Mutating an antibody Fv against urease subunit gamma

The surface that this antibody Fv covers on urease subunit gamma from Sinorhizobium fredii is built from helices, strands and loops, and it mixes hydrophobic side chains with polar and charged ones. All structures and changes in binding described here are predictions, not measurements.

Target sequence: MNLTPREKDKLLISMAAMVARRRLERGVKLNHPEAIALITDFVVEGARDGRSVAELMEAGAHVLTRDQVMEGIAEMIHDIQIEATFPDGTKLVTVHEPIR

Starting design: VH: QVQLVQSGAEVKKPGASVKVSCKASGYTFTDYEMNWMRQAPGQGLEWMGWIIHHKGLTKYADKFQGRVTFTLDTSISTAYMELSRLRSDDTAVYYCARYDKGTSAFDYWGQGTLVTVSS VL: DVVMTQSPLSLPVTLGQPASISCRSSQSLDVLFQPTRLHWYLQKPGQSPQLLIYKVSNRFSGVPDRFSGSGSGTDFTLKISRVEAEDVGVYYCMQNIFSPVTFGQGTKLEIK

Numbering runs sequentially along each chain and follows no antibody scheme. Binder residues are marked VH or VL. The starting design, which is the first running best, has no reliable placement on the target, so its contacts cannot be assigned.

Round 1 changes VL Ser99 to Tyr in CDR-L3, and the design ranks level with the start. The larger aromatic side chain leaves the placement just as uncertain, and the serine stays.

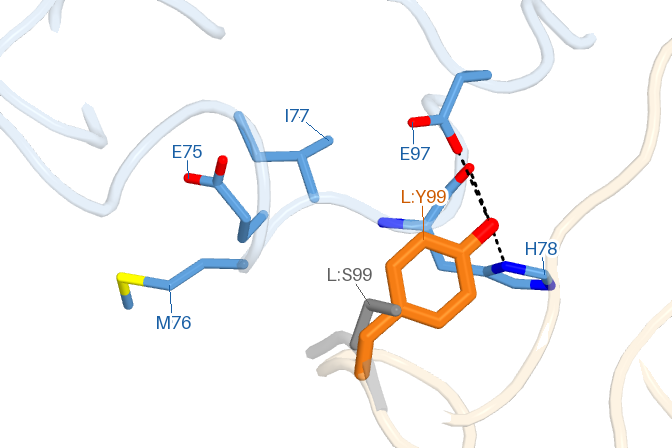
VL Ser99 to Tyr, with the old side chain in gray, the new one in orange and target residues, including Met76 and His78, in blue. Throughout, dashed lines are the polar contacts of just the one model drawn; the text follows the consensus of the predictions, so the two can differ.

Round 2 changes VH Glu33 to Asp in CDR-H1, which is predicted to be tolerated but brings no gain. The acid is one carbon shorter, the Fv still has no defined site, and the mutation is dropped.

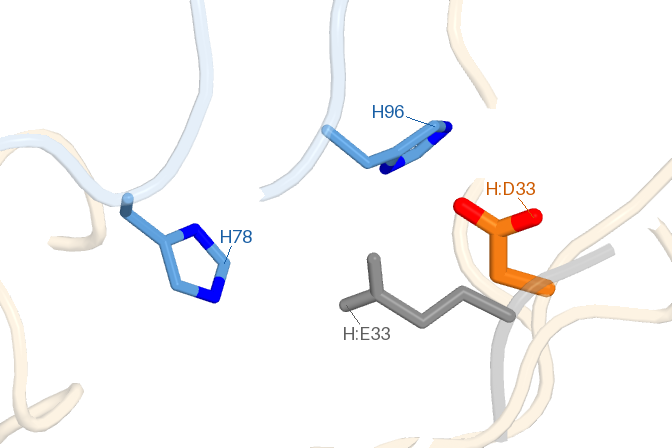
VH Glu33 to Asp, with target His78 and His96.

In round 3, VL Ile97 to Phe in CDR-L3 ranks worse than the start. A branched hydrophobic side chain becomes a bulkier ring, but there are no dependable contacts to explain the decline. The start remains the running best.

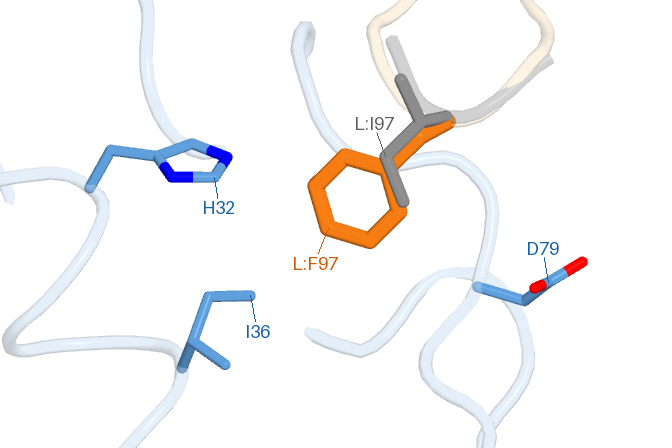
VL Ile97 to Phe, with target His32, Ile36 and Asp79.

Round 4, VL Phe33 to Leu in CDR-L1, scores about the same as the start. Exchanging an aromatic side chain for an aliphatic one does not settle where the Fv sits, and the phenylalanine is retained.

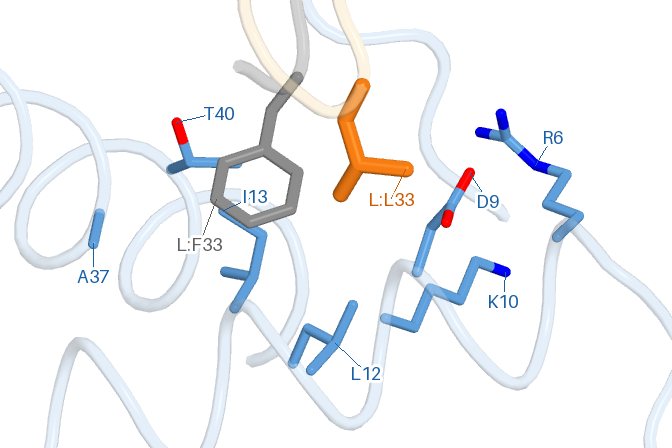
VL Phe33 to Leu, with target residues including Asp9, Lys10, Leu12 and Ile13.

Round 5 changes VL Ile97 to Gln, and the design is predicted to bind far more tightly. It becomes the running best, and the Fv now takes a defined position. VL Gln97 itself only grazes target Met76, too little to explain such a gain. Since both Ile and Phe do poorly here, a polar side chain may help the surrounding loops adopt a shape that fits the target.

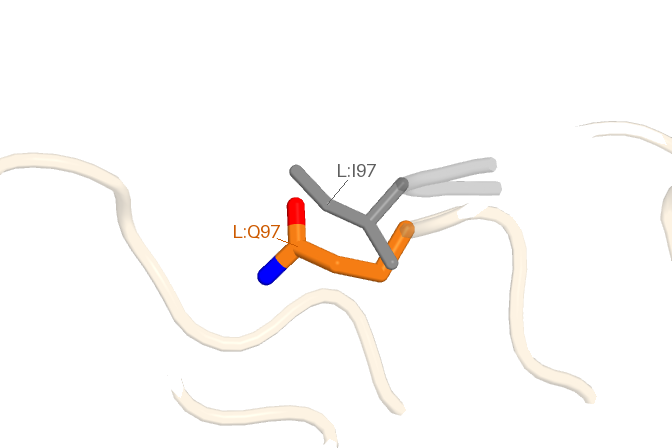
VL Ile97 to Gln, with no target residue near enough to draw.

Round 6 combines VH Glu33 to Tyr, VH Tyr99 to Thr, VL Phe33 to Tyr and VL Gln34 to Phe. It scores far below the running best and is discarded. Beforehand, VH Glu33 hydrogen-bonds to target His78 and His96, while VH Tyr99 in CDR-H3 rests on target His78 and hydrogen-bonds to target Asp79. VL Phe33 lies against target Asp9, Leu12 and Ile13, and VL Gln34 meets target Ile80 and hydrogen-bonds to the backbone of target Gln81. Afterward, the Fv has no reliable placement. Lost polar pairings are a plausible cause, since a phenyl ring cannot replace an amide's hydrogen bond, but no single mutation can be blamed.

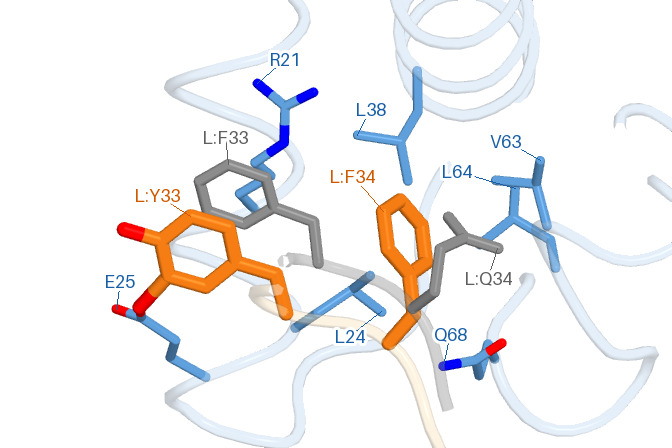
VL Gln34 to Phe and VL Phe33 to Tyr, with the old binder overlaid on the new pose and target residues including Arg21, Leu24 and Glu25.

Round 7 brings together VH Glu33 to His, VH Trp50 to Thr, VH Ser104 to Leu and VL Phe98 to Asn. The set is predicted to be severely damaging and is not kept. Besides the acid beside target His78, it removes the VH Trp50 ring from target His78, His96 and Glu97, the VH Ser104 hydrogen bond to target Gln81, and the VL Phe98 ring from target His32 and Met76. The Fv no longer settles on a site. Small polar residues probably cannot replace two broad aromatic surfaces, though the four effects cannot be separated.

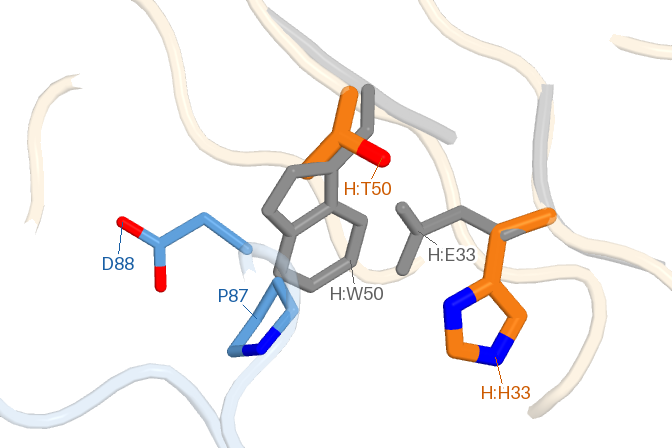
VH Trp50 to Thr and VH Glu33 to His, with the old binder overlaid on the new pose and target Pro87 and Asp88.

Round 8 makes VH Trp50 to Thr, VH His54 to Tyr, VL Gln34 to Arg and VL Ser99 to Ile. The result is expected to be a much weaker binder, so the running best stands. In that design, VH His54 in CDR-H2 only brushes target Glu58, whereas VL Ser99 lies against target Met76 and shares a backbone hydrogen bond with it. The mutant's position is uncertain. VH Trp50 and VL Gln34 have now each been replaced in two damaging sets, which suggests that they matter without proving it.

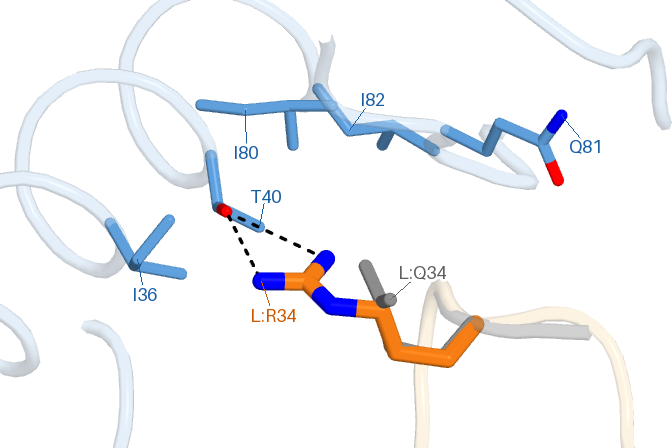
VL Gln34 to Arg, with the old binder overlaid on the new pose and target residues including Ile80, Gln81 and Ile82.

Round 9 repeats VL Ser99 to Tyr, which now ranks better and is carried forward. The tyrosine keeps the backbone hydrogen bond and packing with target Met76, and adds both packing and a hydrogen bond with target His78. A ring tipped with a hydroxyl suits histidine, which is also flat and polar, and this likely contributes to the gain. Elsewhere, VH Lys59 trades a hydrogen bond to the backbone of target Glu75 for a salt bridge with target Glu97, and VL Phe98 leaves target Met76. The same mutation makes no difference in round 1, presumably because it helps only once the Fv is seated.

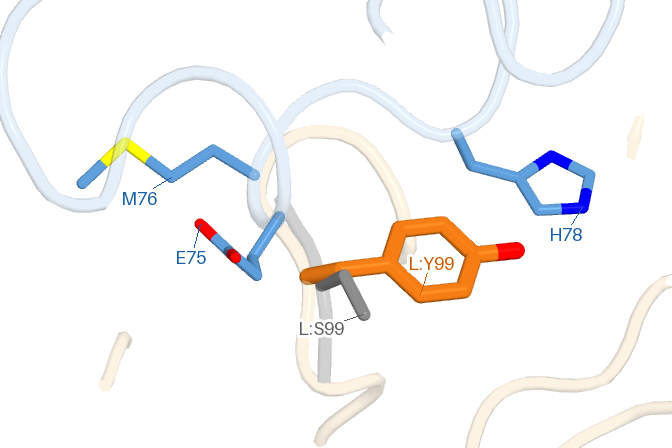
VL Ser99 to Tyr, with target Glu75, Met76 and His78.

Round 10 combines VH Ile52 to Asn, VH Lys55 to Asn, VH Tyr99 to Leu and VL Pro35 to Gly. It scores slightly above the running best, and all four are kept. VH position 52 goes from packing against target His96 to skimming it. VH position 55 gives up a salt bridge with target Glu58 for faint contact with target His96 and Arg100. VH Leu99 lacks the hydrogen bond to target Asp79 and hardly reaches target His78. Target Gln81 loses its packing with VL Pro35 and its hydrogen bonds with VH Ser104 and VL Lys55. These losses do not explain the small gain.

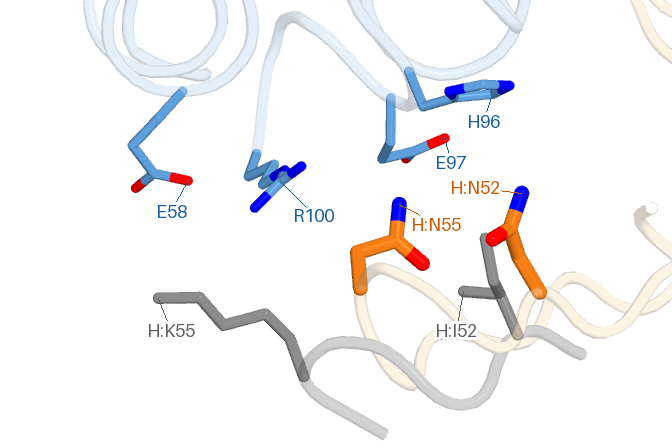
VH Lys55 to Asn and VH Ile52 to Asn, with target Glu58, His96, Glu97 and Arg100.

In round 11, VL Phe33 to Tyr ranks about equal to the running best and is not adopted. The ring still lies on target Asp9, Lys10, Ile13 and Thr40, and it adds contact with target Ile82 and a hydrogen bond to the backbone of target Glu83. That bond may merely repay the cost of taking the hydroxyl out of water. This mutation alone is therefore unlikely to explain round 6.

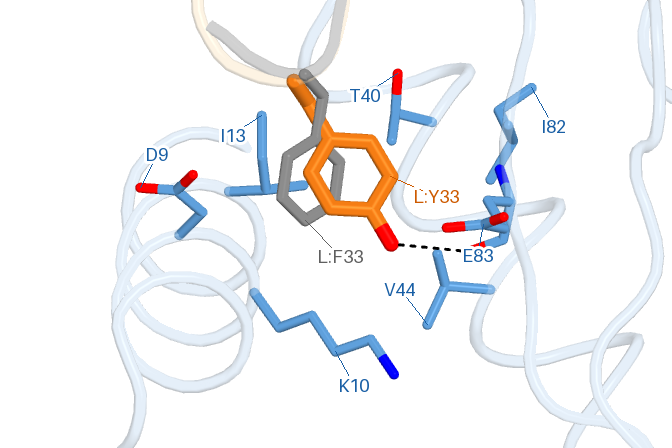
VL Phe33 to Tyr, with target residues including Ile13, Thr40, Ile82 and Glu83.

Round 12, VH Thr103 to Ser in CDR-H3, is predicted to be tolerated without benefit, and the threonine stays. Neither residue makes lasting contact with the target. VL Leu32 loses its packing against target Asp9, Leu12 and Ile13, at no evident cost.

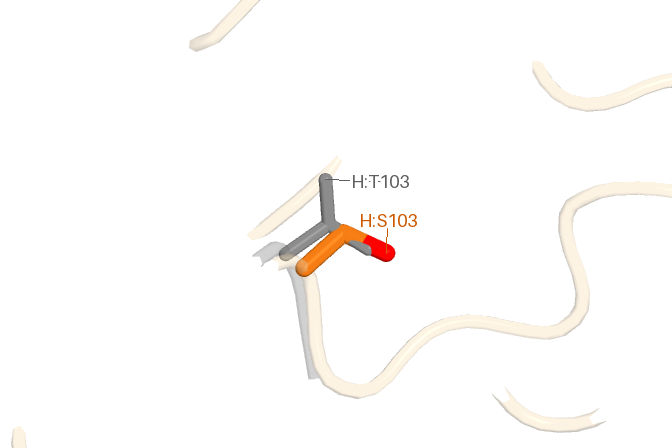
VH Thr103 to Ser, with no target residue near enough to draw.

Round 13 changes VH Asn52 to Ser in CDR-H2 and probably ranks worse, so the asparagine remains. Both side chains only graze target His96, which leaves the likely decline unexplained.

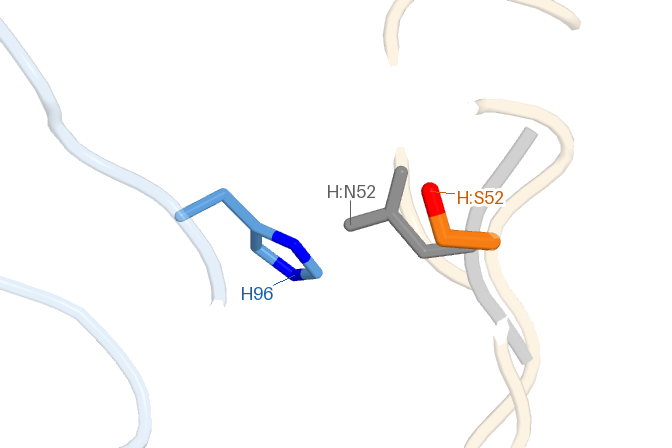
VH Asn52 to Ser, with target His96.

Round 14 changes VL Arg37 to Asn in CDR-L1, and the design is predicted to bind far more weakly. The arginine forms a salt bridge with target Asp79, and with the shorter, neutral asparagine the Fv loses its defined position. Because this mutation is made alone, it points to that charge pair as an anchor. The arginine is kept.

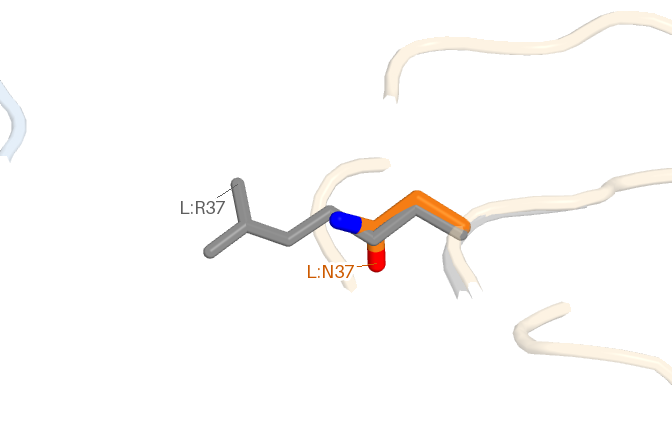
VL Arg37 to Asn, with the old binder overlaid on the new pose and no target residue near enough to draw.

The overall best is the round 10 design, which carries VH Ile52 to Asn, Lys55 to Asn and Tyr99 to Leu, along with VL Pro35 to Gly, Ile97 to Gln and Ser99 to Tyr. It ranks far better than the start, and its interface is predicted with moderate confidence.

Final design: VH: QVQLVQSGAEVKKPGASVKVSCKASGYTFTDYEMNWMRQAPGQGLEWMGWINHHNGLTKYADKFQGRVTFTLDTSISTAYMELSRLRSDDTAVYYCARLDKGTSAFDYWGQGTLVTVSS VL: DVVMTQSPLSLPVTLGQPASISCRSSQSLDVLFQGTRLHWYLQKPGQSPQLLIYKVSNRFSGVPDRFSGSGSGTDFTLKISRVEAEDVGVYYCMQNQFYPVTFGQGTKLEIK

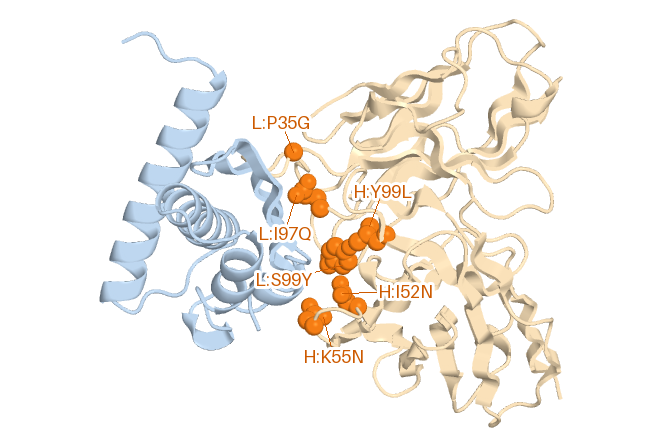
The final complex, with the target in pale blue, the binder in pale orange and side chains that differ from the start as orange spheres.

Against this target, the predictions favor a binder that engages the stretch from Met76 to Gln81. The clearest preferences are Gln over Ile or Phe at VL 97, Arg at VL 37 opposite target Asp79, and, once the Fv is seated, Tyr at VL 99 against target Met76 and His78. At VL 33, either Phe or Tyr suits the helical patch around target Ile13.

Less directly, the predictions support Glu at VH 33 and Trp at VH 50 around target His78, Gln at VL 34 for the backbone of target Gln81, Phe at VL 98 on target His32, and Lys at VH 59 opposite target Glu97. They disfavor removing the charge at VL 37, replacing several of these polar and aromatic contacts at once, and probably shortening VH Asn52 to Ser.